User: The target is a helix-turn-helix domain protein from Methanothrix.

Target sequence: MSSDKKAETRWWDGAVGHRYALEVLQHPLRRRMLILIANGIKETDQIAMKLGLAAPLAEYHLQMLEKALVIEQAEGGWGITPTGELYLEHVEAKR

Starting nanobody, numbered sequentially rather than by an antibody scheme: QVQLVESGGGPVEAGGSLRLSCAASGRTFIIDEMAWFRQAPGKEREFLSVLDWDVGFQSIADSVKGRFTMSRDPAKITVYLQMNGLKPEDTAVYYCAAYPLGSESDSLSYETFYDWGQGTQVTVSS

Modelled complex:
């Protein structure tokens, strides 16, 4: 299992990254987080508060979204990426 | 549904260590993530640790960081919680939780969208 970090760094390249984004966005909390970030709520502690999550749990889900390339760190906190915008219409069909 | 069985709880002296185990089973499932929570009498359930099954990303609550470590054994479909430096305030029922891939839940409440174990009691004496 010493190669877990190497496997992690190859998860998001190319077509594998696209399938990973679809899987990551099946989780209801992560879909809601994407919507919050797209609507301008950028800071981890504000996202955690809105969803009623302990901050470390919110951070876990945000890291999953970041590795799926649907959000990125930007000035003022998290920002949606072009990949994230691509999936946003499908995510907003779920409340 | 994923069925979860916790084990490894029990009495322990302050400063001691325990390792909790949670084995997952069921008809047809693929685990997306697993987590540990605890609940002391009269308190709300407290998040401790979460681990993504595939990539292995994890997070741990600040209150136990440095003392508790989560790990997994994919061959046994089992997660562990190694608890070191135990204190009387760690006395609680410890719960394992799992989120199966492709869950149909639309709930934002983890109490609802997780499958839960029955819990294992940890009692830390002074």
């Amino acid at each position: 299992m010493s190669s877990d970090k190497k496997a992690e760094t190859r998860w998001w390249d190319g077509a594998v990254g696209h399938r990973y984004a679809l899987e990551v966005l099946q989780h209801p909390l992560r879909r809601r987080m994407l919507i919050l970030i797209a609507n301008g709520i950028k800071e981890t502690d504000q996202i955690a508060m809105k969803l009623g999550l302990a901050a470390p749990l919110a951070e876990y889900h945000l890291q999953m979204l970041e590795k799926a390339l649907v959000i990125e760190q930007a000035e003022g906190g998290w920002g949606i990426t072009p990949t994230g915008e691509l999936y946003l219409e499908h995510v907003e069909a779920k409340r | 549904q994923v069925q979860l069985v916790e084990s490894g709880g029990g009495p322990v002296e302050a400063g001691g260590s325990l390792r909790l185990s949670c084995a997952a089973s069921g008809r047809t499932f693929i685990i997306d993530e697993m987590a540990w929570f605890r609940q002391a009498p009269g308190k709300e359930r407290e998040f401790l640790s979460v681990l993504d099954w595939d990539v292995g990303f994890q997070s741990i609550a600040d209150s136990v960081k440095g003392r508790f470590t989560m790990s997994r054994d994919p061959a046994k479909i089992t997660v562990y919680l190694q608890m070191n430096g135990l204190k009387p305030e760690d006395t609680a029922v410890y719960y394992c939780a799992a989120y199966p891939l492709g869950s149909e839940s639309d709930s934002l409440s983890y109490e609802t969208f997780y499958d839960w174990g029955q819990g294992t009691q940890v009692t830390v004496s002074s």

All structures and binding effects here are computed, not measured.

The first design mutates the binder at Q58E, S105N, L108S and F113Q. L108 packs on target P28, L29 and R32, and F113 on H27 and L29, while Q58 and S105 only graze the target. Is it predicted to bind more strongly or weakly than the starting reference?

Model: Far more weakly, with no reliable pose. Making two hydrophobic contact residues polar is the likeliest cause.

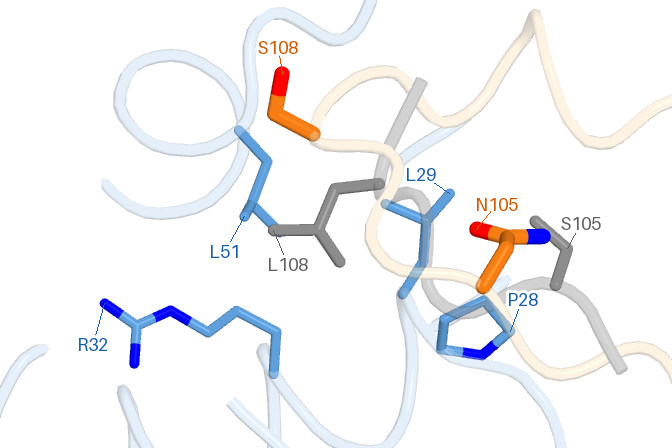
L108S and S105N near target P28, L29 and R32, with old side chains gray, new ones orange and target residues blue. The close-ups each come from a single predicted structure, whose polar contacts are dashed; the text counts only contacts that most of the models share.

User: Binder D54 has no steady contact, V55 touches target W11, and F113 touches H27 and L29. Do D54R, V55T and F113L reduce affinity?

Model: No, predicted affinity rises, and this becomes the reference. R54 packs on target Y20 and forms a salt bridge with E23, L113 covers P28 and L29, and T55 loses contact. Binder E33 moves its hydrogen bond from target Y60 to H27. The new charge pair plausibly helps, though no mutation is isolated.

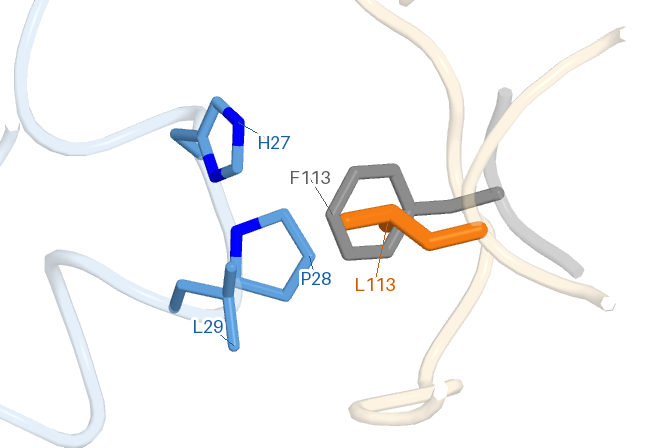
F113L beside target H27, P28 and L29.

User: Binder F57 rests on target Y60, Q63 and K67, and Y99 on H27 and P28. S103 is free, and Y114 skims L57. With F57W, Y99W, S103I and Y114G, is binding predicted to drop?

Model: Yes, sharply, and the model cannot place the binder confidently. Tryptophan may be too bulky at one or both aromatic sites.

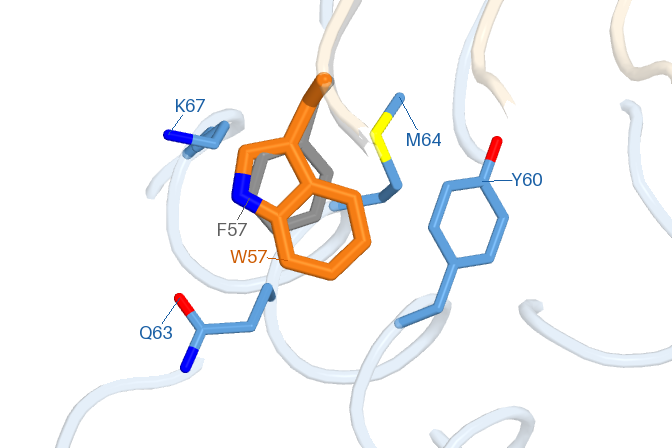
F57W with target Y60, Q63, M64 and K67.

User: Binder S59 hydrogen-bonds to the backbone of target P56, while L108 and L113 flank L29. Is binding better with S59D, L108F and L113Y?

Model: No, it is predicted to be much worse, without a dependable pose. Rings may fit poorly where the leucines sit, and aspartate cannot donate serine's hydrogen bond.

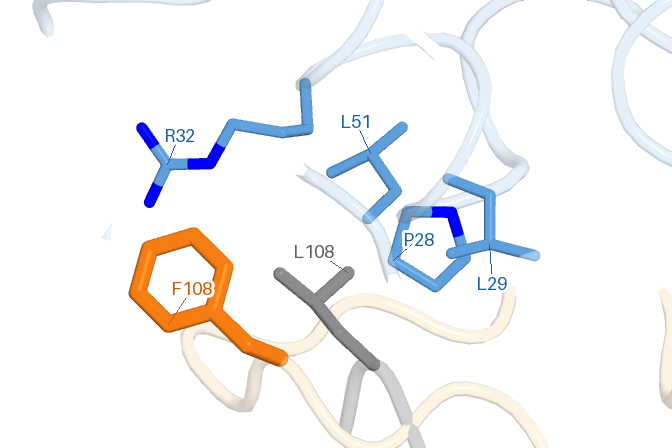
L108F near target P28, L29 and R32.

User: V50A, R54P, L108F and L113R alter binder contacts with target L57 and Y60, Y20 and E23, and the L29 patch. Which describes this design, stronger or weaker?

Model: Much weaker, by prediction, with no trustworthy pose. Proline cannot pair with target E23, alanine offers less packing, and arginine brings charge to a hydrophobic patch; any could contribute.

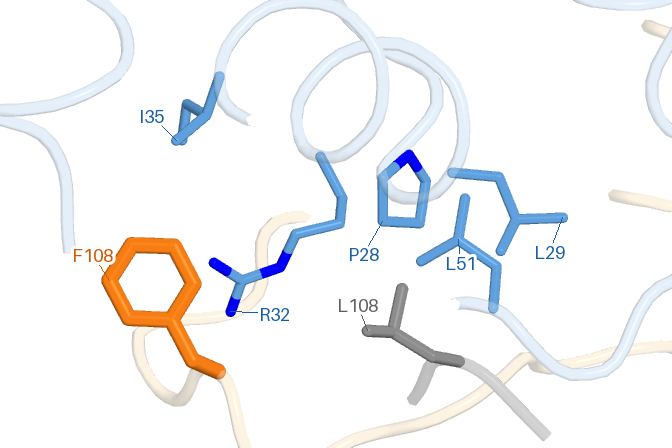
L108F amid target L29, R32 and I35.

User: Binder Y99 lies against target H27 and P28, and Y114 brushes L57. What do Y99E and Y114F do to the complex?

Model: They are predicted to weaken it greatly, leaving the pose uncertain. Y114F removes only a hydroxyl, so losing the ring at 99 is the stronger suspect.

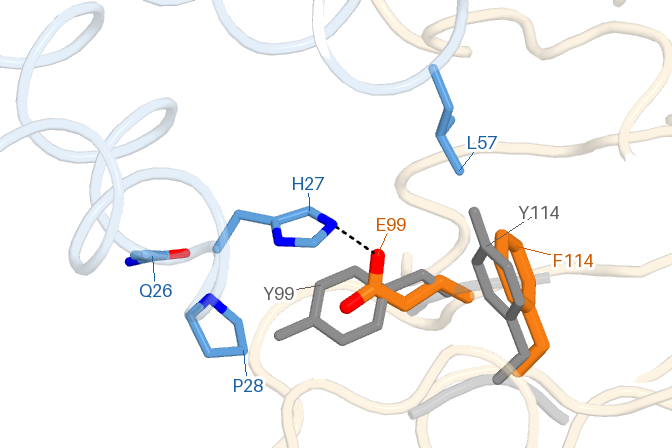
Y99E and Y114F with target H27, P28 and L57.

User: Next are F57N, Y99Q, S105T and Y114T. Binder F57 and Y99 pack around target Y60 and H27 respectively; the others hardly touch. Stronger or weaker than the reference?

Model: Far weaker in the prediction, and no convincing pose emerges. Small amides probably cannot replace the broad packing faces of two rings.

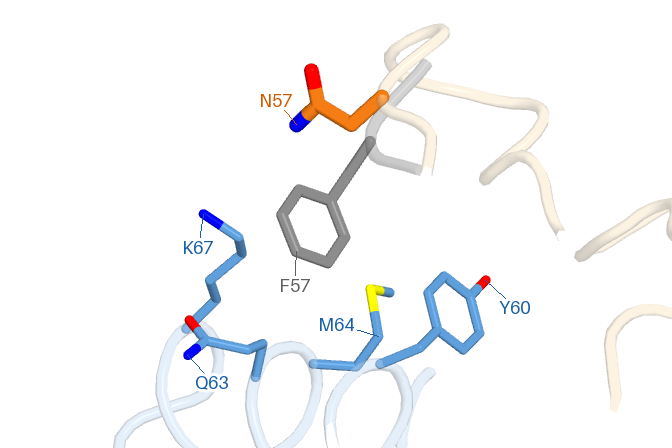
F57N near target Y60, Q63 and K67.

User: Binder D32 pairs with target R30, D52 sits on Y60 and M64, and Y99 on H27 and P28. Do D32S, D52F and Y99V lower affinity?

Model: Yes, predicted affinity falls steeply, and the binder docks differently. F52 meets target Y20, E23 and V24, V99 meets H27, Y60 and H61, and S32 just grazes H27. The new packing apparently cannot replace the salt bridge and original fit.

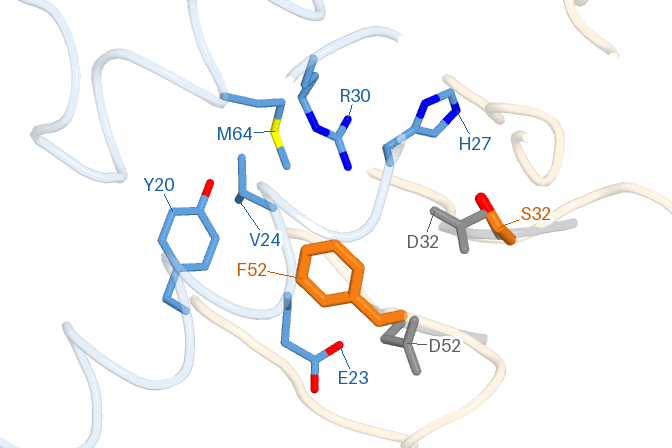
D52F and D32S with target Y20, E23, V24 and R30.

User: Binder L108 touches target L29 and R32, Y110 touches L53 and L57, and L113 touches P28 and L29. Suppose L108I, Y110N and L113Q are introduced: is a drop expected?

Model: Yes, a large one. I108 keeps only target R32, N110 only L57, and Q113 nothing steady. Uncovering these hydrophobic target residues probably explains it.

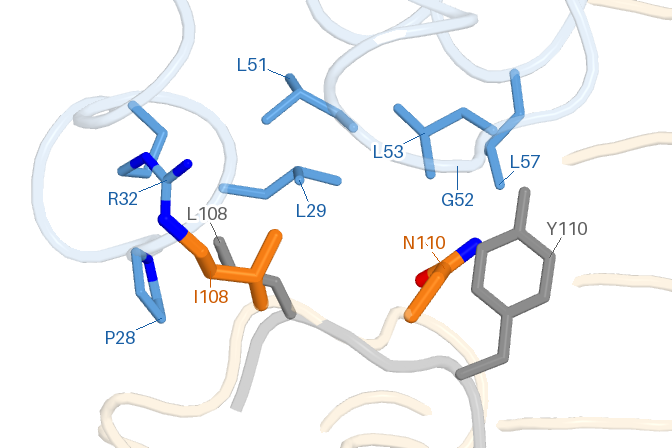
L108I and Y110N near target L29, R32, L53 and L57.

User: Binder D52 makes a backbone hydrogen bond to target Y60, and Y99 packs on H27 and P28. Do D52V and Y99M improve binding?

Model: No, predicted binding is far worse, with no settled pose. Branched valine may distort the CDR2 loop, and flexible methionine may substitute poorly for a ring.

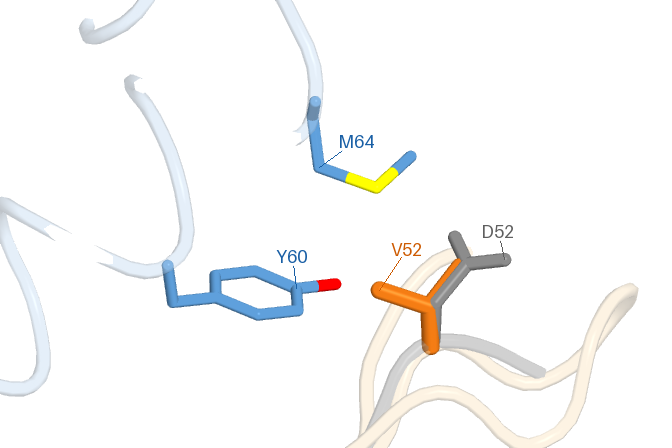
D52V beside target Y60 and M64.

User: Binder R54 engages target Y20 and E23, Y99 engages H27 and P28, and L101 skims E23 and Q26. Do R54K, Y99D and L101F make a stronger binder or a weaker one?

Model: A much weaker one, as modelled. K54 keeps the salt bridge but leaves target Y20, D99 hydrogen-bonds to H27 but leaves P28, and F101 packs on Q26. Polar contacts alone seem not to make up for lost packing.

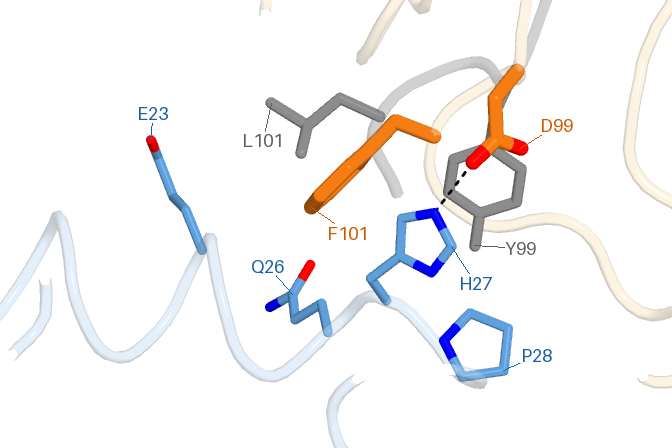
Y99D and L101F with target Q26, H27 and P28.

User: What do D52Y, D106Y, S107G and L113I do to the complex's strength? Binder D52 contacts target Y60 and M64, L113 contacts P28 and L29, and the other two barely reach the target.

Model: They are predicted to weaken it, though less severely. Y106 gains target R31, and I113 keeps leucine's contacts. Y52 reaches Y20 but loses the backbone hydrogen bond, and binder R54 leaves Y20, so the ring may be displacing it.

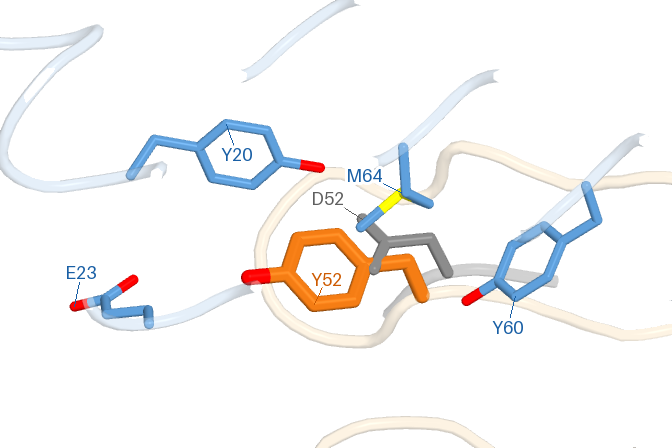
D52Y among target Y20, E23, Y60 and M64.

User: Binder I30 has no steady contact, and Y114 only brushes target L57. With I30R and Y114M, is the design stronger or weaker?

Model: Stronger, by prediction, so both mutations join the reference. Neither new residue holds a contact, but binder L101 now packs on target Q26, and Y110 packs on L29 and hydrogen-bonds to H61. The effect may be indirect, through CDR3 settling differently.

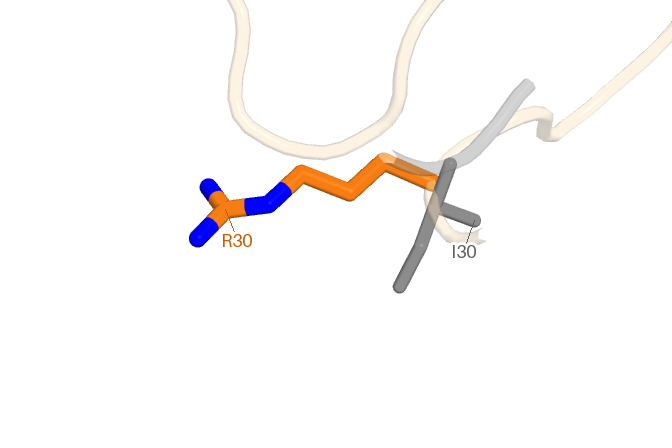
I30R, with no target residue close enough to draw.

User: Binder R54 holds target Y20 and E23, and L113 holds P28 and L29. Do R54Y and L113R reduce affinity?

Model: Yes, predicted affinity drops heavily. Neither replacement keeps a steady contact, although binder Y110 gains packing on target H27 and H61. Losing a salt bridge and a hydrophobic anchor together is the probable cost.

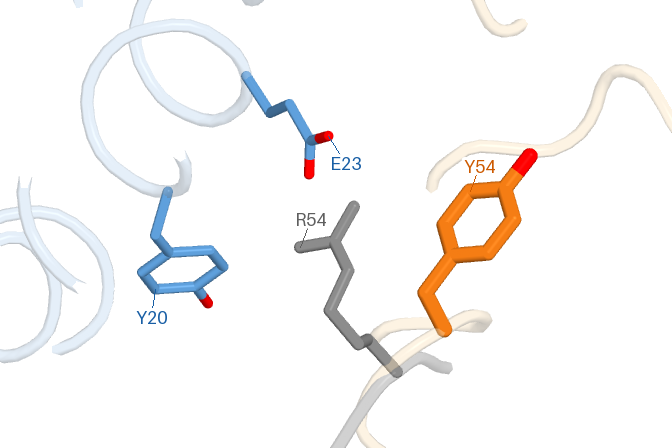
R54Y near target Y20 and E23.

User: Binder D32 forms a salt bridge with target R30, and S107 grazes P28. Given D32L and S107W, is binding predicted to fall?

Model: Yes, by a lot. L32 packs on target H27 instead, W107 finds no partner, and binder L108 slips off P28 and L29. Both the lost charge pair and a disturbed CDR3 could matter.

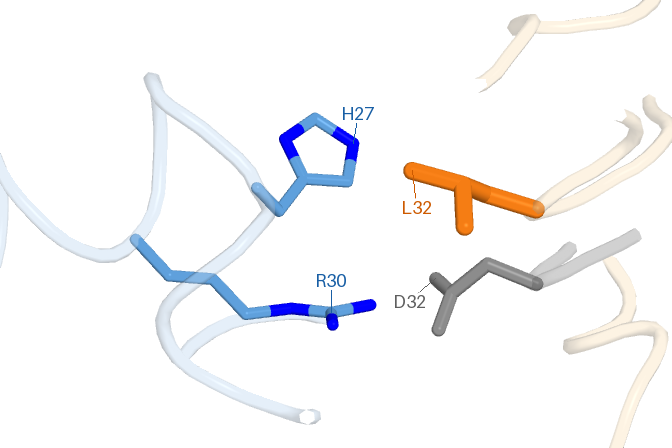
D32L with target H27 and R30.

User: Binder E33 hydrogen-bonds to target H27, while P100, S103 and M114 have no steady contacts. Is binding better with E33D, P100L, S103Y and M114Y?

Model: Yes, it is predicted to be better, and this is the new reference. D33 forms a salt bridge with target R30 and both packs on and hydrogen-bonds to Y60. The restored Y114 does both with H27, and binder E104 pairs with target R31. L100 makes no contact, and Y103 skims P28. The added charge pairs may help, but the mutations share the credit.

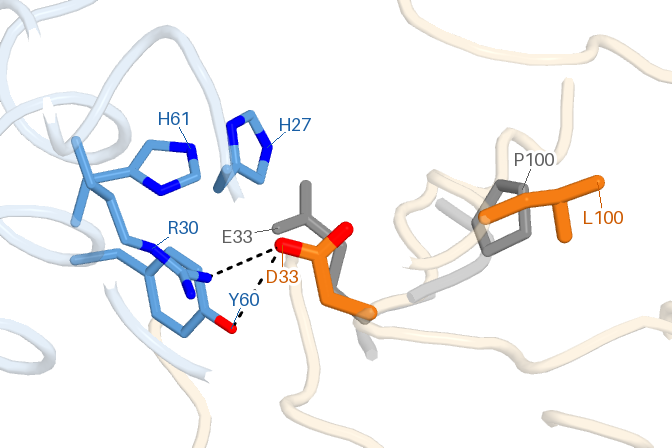
E33D and P100L with target H27, R30 and Y60.

User: Now D32S, D52N, Y99P and Y103S. Binder D32 pairs with target R30, D52 meets Y60 and M64, Y99 meets H27 and P28, and Y103 skims P28. Is this a stronger or a weaker binder?

Model: A far weaker one, computationally. N52 preserves its contacts, and S103 gains a backbone hydrogen bond to target R31. However, S32 loses the salt bridge and P99 keeps only H27, making those two the likelier causes.

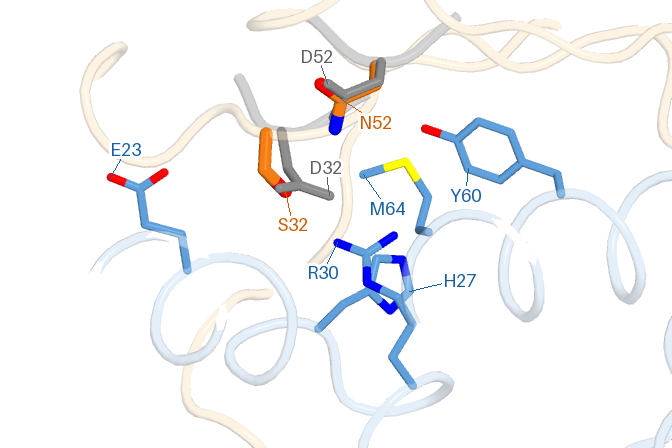
D52N and D32S near target R30, Y60 and M64.

User: Binder T55 and G102 lightly touch target Y20 and Q26, and L108 packs on P28 and R32. What do T55N, G102Q and L108E do to the complex?

Model: They are predicted to weaken it greatly, and the pose shifts. E108 and Q102 hold no contact, N55 barely does, and binder D32 and D33 both lose target R30. Despite the nearby arginine, position 108 seems to need hydrophobic packing more than an acid.

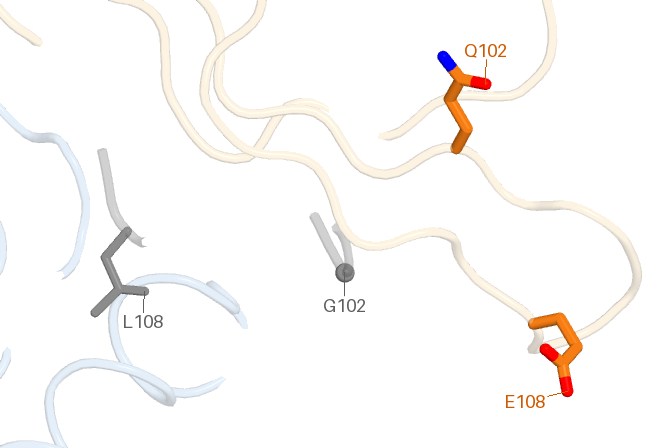
L108E and G102Q, with no target residue close enough to draw.

User: Binder D32 contacts target R30, D52 contacts Y60 and M64, R54 contacts Y20 and E23, and Y114 contacts H27. With D32Y, D52Y, R54W and Y114L, is the design stronger or weaker?

Model: Far weaker as predicted, with no credible pose. The replacements cannot make the two salt bridges or the side-chain hydrogen bond to target H27, which probably contributes.

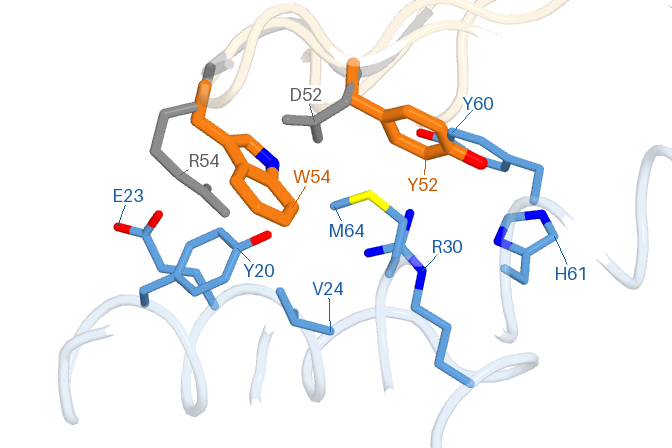
D52Y and R54W near target Y20, E23, Y60 and M64.

User: Which design is best overall, and what does this target want?

Model: The best carries I30R, E33D, D54R, V55T, P100L, S103Y and F113L. It is predicted to bind far better than the start, with a confident interface.

Final sequence: QVQLVESGGGPVEAGGSLRLSCAASGRTFRIDDMAWFRQAPGKEREFLSVLDWRTGFQSIADSVKGRFTMSRDPAKITVYLQMNGLKPEDTAVYYCAAYLLGYESDSLSYETLYDWGQGTQVTVSS

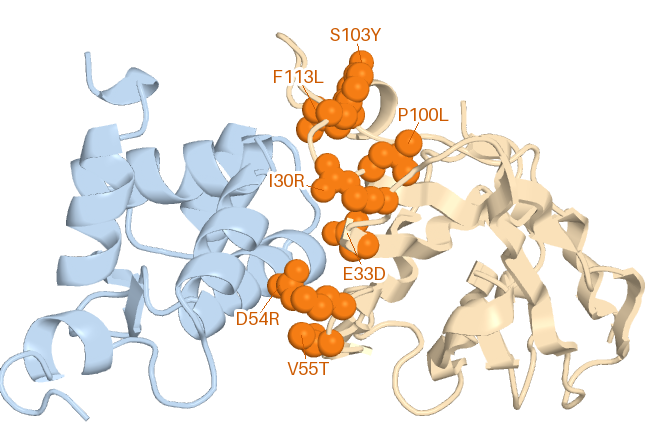
The final complex, with the target pale blue, the binder pale orange and changed side chains as orange spheres.

The predictions favor matched charges around a packed core. Acids at binder 32 and 33 pair with target R30, E104 with R31, and arginine at 54 with E23 while resting on Y20. Binder F47, V50, F57 and a compact D52 cover the target helix spanning P56 to K67, especially Y60.

In CDR3, they favor tyrosines at 99 and 114 against target H27, leucines at 108 and 113 on P28, L29 and R32, and Y110 across L29, L53, L57 and H61.

They disfavor polar or charged replacements for those leucines, a ring at 108, bulk at 52, and giving up D32, R54, F57 or Y99. Because mutations always come in groups, each preference is an inference.